# Nanobody mutations against a Variovorax acyl-CoA thioesterase

The target was an acyl-CoA thioesterase from Variovorax sp., possibly a single domain of the full protein.

Target sequence: MELVPKVIPMPKDCNVNGDIFGGWVMAHCDMAASVIPVRHARGRMATVAVNEFVFKQPVRLGDILSFYSKLLRIGRTSITVSVEVFAERAIAQGAYIKVTEATFTYVAIDDHGRPRPIPRD

Starting binder, a 119-residue nanobody: QVQLAETGGGLVQPGGARTLSCAASESNIKNFDLGWYRQAPGKPRELVAEILINGYAIYGDSLKGRFTISRDNAANTVNLQMNNLAPEDTALYYCNALLADYSGSTDYWGQGTQVTVSS

The two are predicted to dock like this:
Amino acid sequence: MELVPKVIPMPKDCNVNGDIFGGWVMAHCDMAASVIPVRHARGRMATVAVNEFVFKQPVRLGDILSFYSKLLRIGRTSITVSVEVFAERAIAQGAYIKVTEATFTYVAIDDHGRPRPIPRD
Amino acid sequence: QVQLAETGGGLVQPGGARTLSCAASESNIKNFDLGWYRQAPGKPRELVAEILINGYAIYGDSLKGRFTISRDNAANTVNLQMNNLAPEDTALYYCNALLADYSGSTDYWGQGTQVTVSS
């Protein structure tokens, strides 16, 4: 797996209990998941599916998040990757805790938004 | 090896509907992207529809929402529902299965089934 970004959530991203909104985590997973597909699509692409998105642990204010991604498959027009997210807790010294995992599928598109073949060379 | 057999072709009147079916043999299709392509005389083969392993469907530009692809992994089939057929839909329709991973891919093609939309 490849480390793609490391992100620190901010107070504006929290609910009333100090937990980070799940939607914030999902948006950053999408951004992180796009890093590997961009290299293969060599142009525009769109997120078309998210599968098996699992919140394993809450993300809290004070966490430092590390996003890891792995290429799973390259189809004719599609690229599928996995994402795993680890939190370094402010209190939990020296330990990373997996908080989220998901699978993302992207489709290569042309300037008109139409699916296009992924280059093979 | 995957063998693909298309059925459901034939003669159709304009405005009519038809369902094409493709049966796969000797393999489990759950790990394949599946698709339908067509080729009219004197024209290149074009994408009609593709359905990914996760069920996401991709359609060719010229279909205007008239066609629907679906897959049944338990029956080892992929189907194409075609509605409001017009003469420009006349073509040889091919089933395709793509086995892919992070390092490469392999295509399998059917023999094709003719759909003819007559005036």

The site on the target comprised strand residues V48, A49, N51, L71–I74, S78, T80, T103, T105 and V107, and loop residues G75–T77, R114, P115 and R120. Numbering runs sequentially along each chain, without an antibody scheme. All structures and binding outcomes here were computed, not measured. Each round tested a binder mutation against the current lead, initially the starting nanobody.

## Round 1: A100R

A100R in CDR3 was a large predicted loss. The alanine had only grazed target R73, I74 and G75, and the arginine variant could not be placed reliably. A long, positive side chain probably fitted poorly so near target R73.

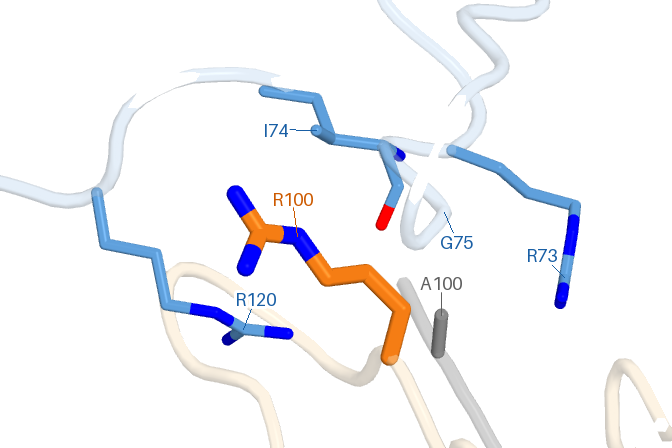
A100R beside target R73, I74, G75 and R120, with the old side chain gray, the new one orange and target residues blue. Here and below, any dashes link polar atoms that lie close in one sampled model; the text counts only contacts that most of the models share.

## Round 2: Y56M

Y56M in CDR2 ranked worse. Methionine kept the tyrosine's contact with target V48 and reached A49, but binder N54 lost its hydrogen bond to target T105, and binder D101 and Y102 lost their backbone bonds to target I74 and L72. The rigid ring may have steadied the whole pose.

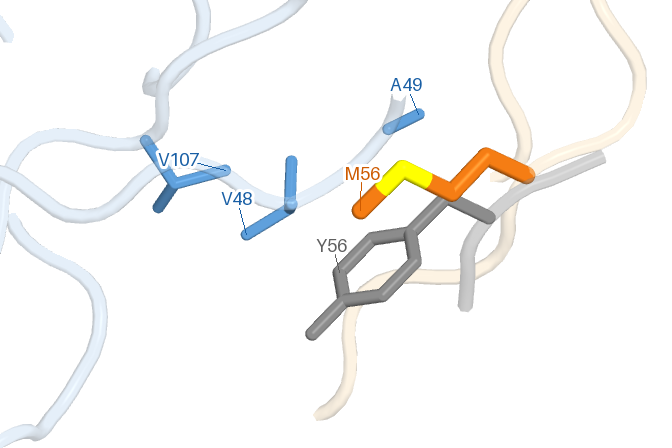
Y56M with target V48, A49 and V107.

## Round 3: D107L

The CDR3 mutation D107L was expected to hurt. Aspartate had formed a salt bridge with target R76, whereas leucine found no lasting partner. Binder E50 paired with R76 instead but lost its hydrogen bond to target T77, and binder N54 let go of target N51. The replacement bridge apparently did not compensate.

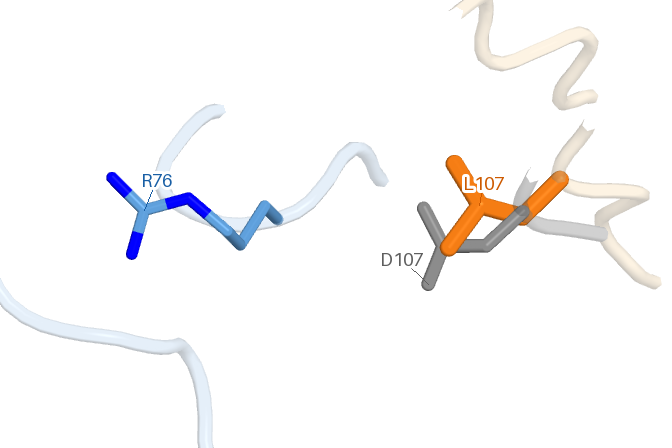
D107L with target R76.

## Round 4: L52M

L52M in CDR2 made a much poorer predicted binder. Leucine had rested against target S78, and methionine left the complex without a dependable pose. Both are hydrophobic, so leucine's compact, branched shape may have been what mattered.

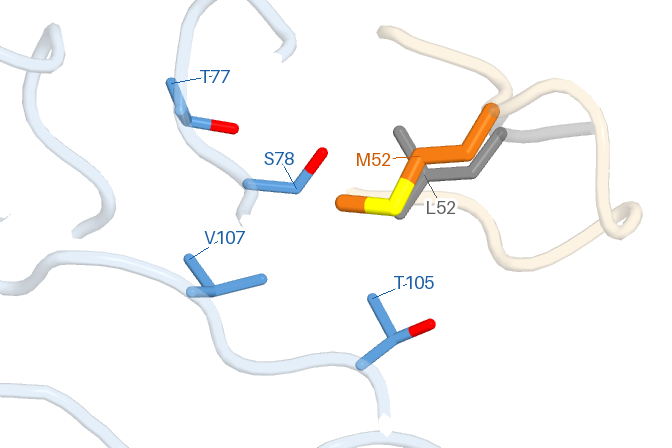
L52M with target T77, S78, T105 and V107.

## Round 5: E50W

E50W in CDR2 was predicted to be very harmful. Glutamate had hydrogen-bonded to target T77, and no convincing complex emerged with tryptophan. The bulky ring plausibly crowded this polar loop, while also removing a negative charge near target R76.

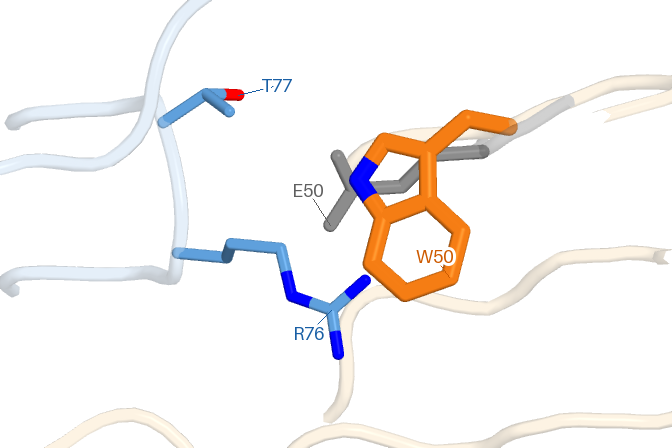
E50W with target R76 and T77.

## Round 6: D33S

With D33S in CDR1, the design ranked far worse. Aspartate had made a salt bridge with target R73, and the serine variant's placement was uncertain. A short, neutral hydroxyl presumably could not replace that charge pairing.

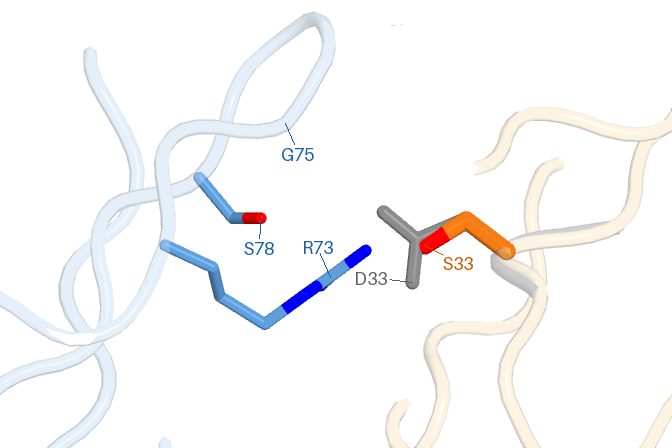
D33S, laid onto the earlier design's pose, with target R73, G75 and S78.

## Round 7: D101Y

D101Y in CDR3 was a predicted loss. Both residues made the same backbone-to-backbone hydrogen bond with target I74, so the contacts did not explain the drop.

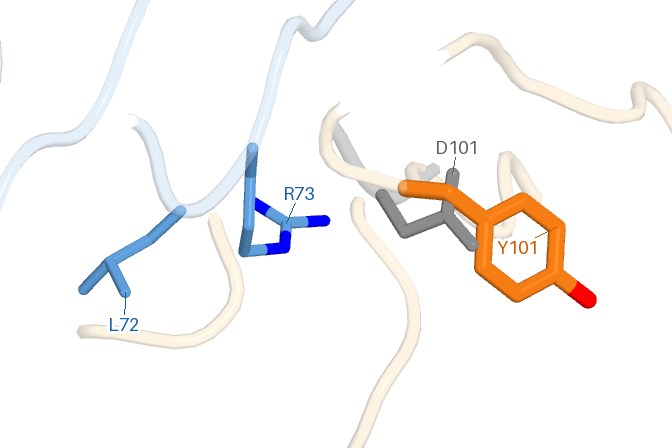
D101Y with target L72 and R73.

## Round 8: N54H

N54H in CDR2 ranked about level with the current lead, which was kept. Asparagine's hydrogen bonds to target N51 and T105 gave way to histidine lying against A49 and T105. Binder Y37, E50 and I58 also shed contacts with target R76, T77 and V107, respectively. The ring's surface contact may have offset these losses.

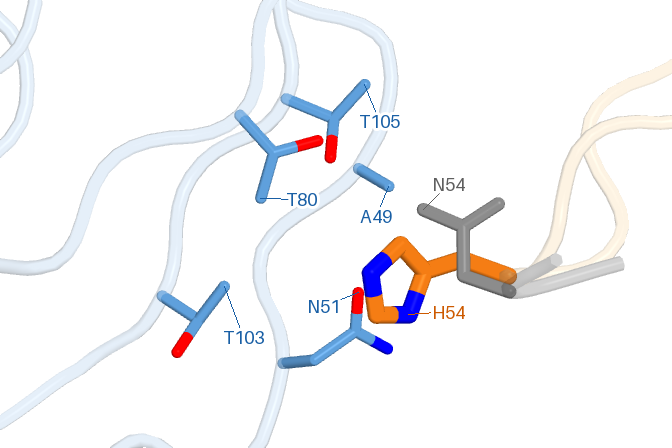
N54H with target A49, N51, T80, T103 and T105.

## Round 9: I53Y

I53Y in CDR2 was expected to help, and it became the current lead. Like isoleucine, tyrosine lay against target R73, which now also hydrogen-bonded to the backbone of binder N31 and pressed against binder A100. Aromatic rings pair well with arginine's flat, charged end, so tyrosine may have held R73 where its neighbors could engage it.

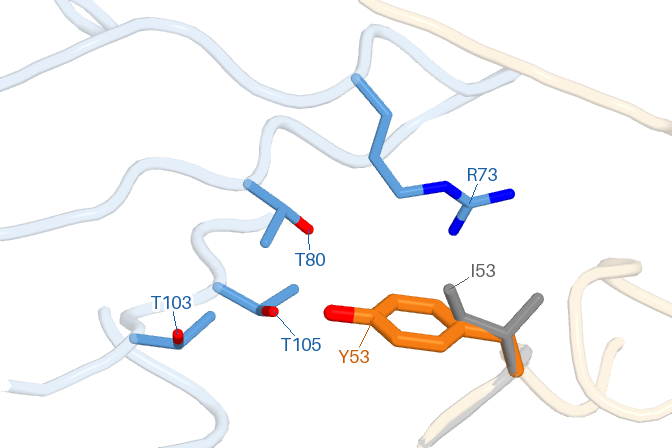
I53Y with target R73, T80, T103 and T105.

## Round 10: D101S

D101S was predicted to be harmless but no improvement, so it was not adopted. The backbone bond to target I74 persisted. Taken with round 7, this suggested that the charge was dispensable here, although a bulky ring was less welcome.

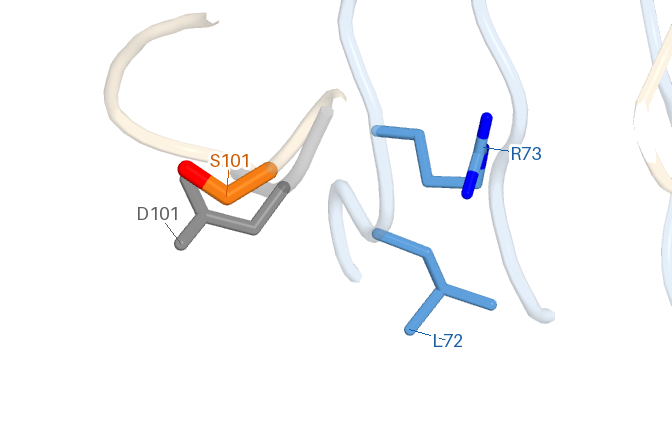
D101S with target L72 and R73.

## Round 11: I58Y

I58Y in CDR2 gave a better predicted binder and joined Y53 in the current lead. Isoleucine had been touching target P115. Tyrosine kept that contact and both leaned on and hydrogen-bonded to target T77, although binder Y37 stopped nestling against target R76. A hydroxyl-bearing ring seemed well suited to spanning a proline and a threonine.

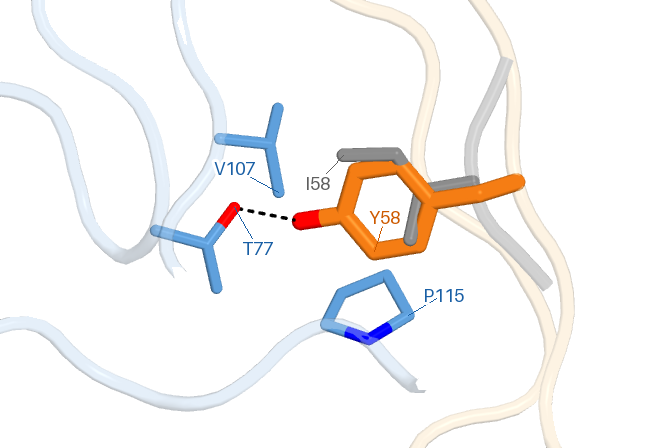
I58Y with target T77, V107 and P115.

## Round 12: Y53G

Y53G brought a large predicted loss. Glycine no longer held target R73, and neither did binder A100, while the CDR3 backbone bonds to target I74 and L72 disappeared. Binder E50 gained a salt bridge to target R76. The order of tyrosine, then isoleucine, then glycine suggested that covering R73 supported the surrounding interface.

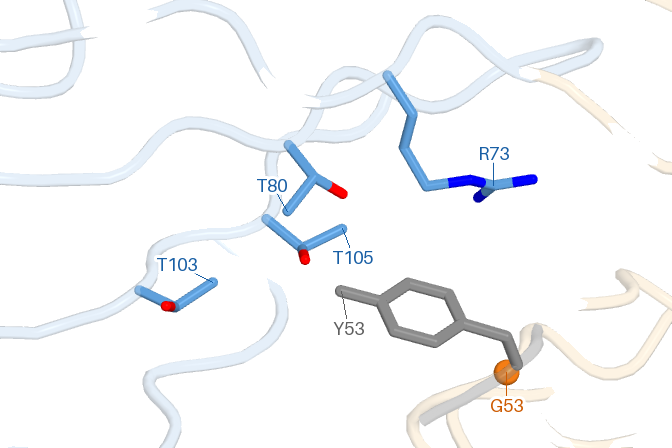
Y53G with target R73, T80, T103 and T105.

## Round 13: Y58V

Y58V ranked worse. Valine retained the contact with target P115 but lost tyrosine's hold on T77. Binder Y37 and E50 regained contacts with target R76 and T77, respectively, yet valine, like isoleucine, was probably too short to span this patch.

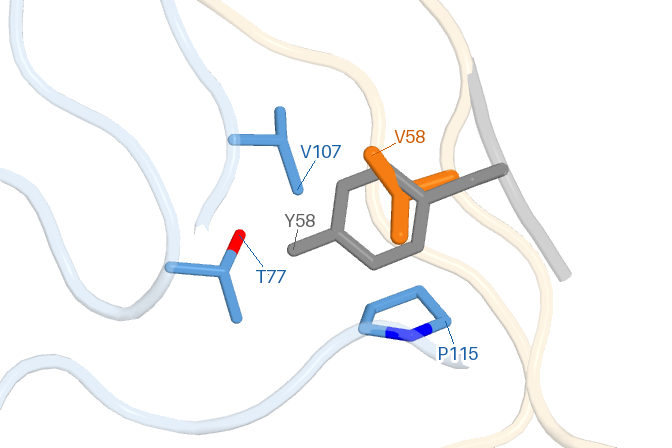
Y58V with target T77, V107 and P115.

## Round 14: Y102F

The predicted effect of Y102F in CDR3 was neutral, and tyrosine stayed. Either ring sat against target L71 with the backbone bonded to L72, so the hydroxyl appeared unnecessary. Binder E50 also picked up a salt bridge with target R76.

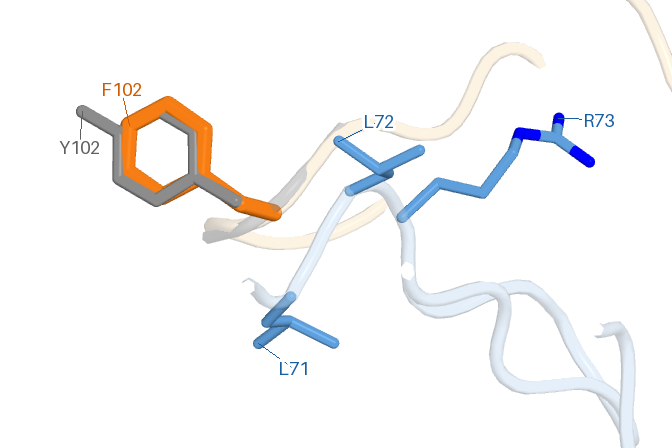
Y102F with target L71, L72 and R73.

## Round 15: G104V

G104V in CDR3 was predicted to be harmful. Glycine had just brushed target I74, valine made no persistent contact, and binder Y102 lost its backbone bond to target L72. The loop may have needed glycine's flexibility to lie along that strand.

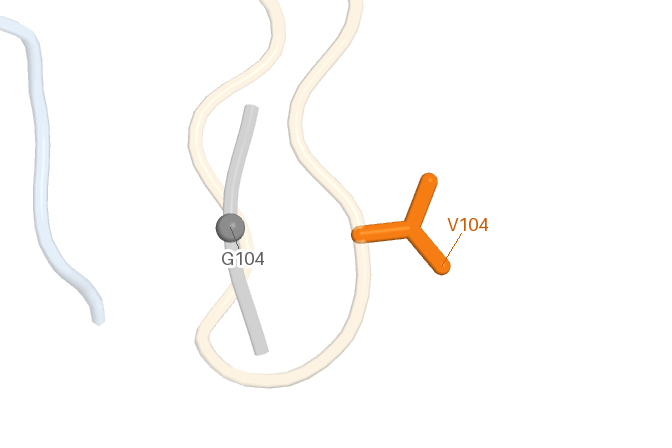
G104V, with the old binder laid onto the new pose and no target residue close enough to draw.

## Round 16: Y58R

Y58R was expected to hurt considerably. Arginine kept the hydrogen bond to target T77 and the contact with P115, touched V107 and bonded to the backbone of A108, though it no longer leaned on T77. Binder Y37, L47 and E50 gained contacts too, so contacts alone did not account for the drop. Positive charge near target R114 may have been costly, and a bond to T77 was evidently not enough.

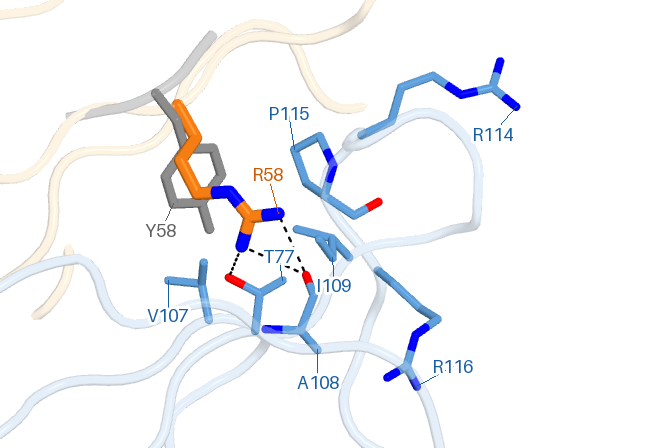
Y58R with target T77, V107, A108, I109, R114, P115 and R116.

## The final design

The best design carried I53Y and I58Y. It ranked far better than the start, with a confidently predicted interface.

Final sequence: QVQLAETGGGLVQPGGARTLSCAASESNIKNFDLGWYRQAPGKPRELVAEILYNGYAYYGDSLKGRFTISRDNAANTVNLQMNNLAPEDTALYYCNALLADYSGSTDYWGQGTQVTVSS

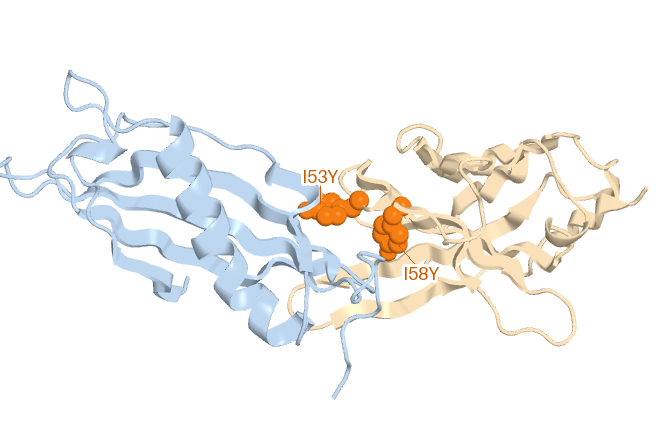
The whole final complex, with the target pale blue, the binder pale orange and the side chains changed from the start as orange spheres.

## What this target wants from a binder

The predictions favored meeting the target's arginines with acids and rings. Target R73 was best served by binder D33 and a tyrosine at 53, and target R76 by binder D107. Binder Y37 and N96 also bonded to R76, and D61 paired with target R114, but these positions were never varied.

In CDR2, the models preferred tyrosine at 58 across target T77 and P115, tyrosine at 56 against V48 and V107, leucine at 52 against S78, and glutamate over tryptophan at 50. Position 54 accepted asparagine or histidine. In CDR3, they favored backbone pairing with target L72 and I74, with aspartate or serine at 101, either tested ring at 102, alanine at 100 and glycine at 104.

The changes predicted to be worth avoiding were adding arginine at 58 or 100, removing the acids at 33 or 107, shrinking the tyrosines at 53 or 58, putting methionine at 52 or 56, and adding bulk at 50, 101 or 104.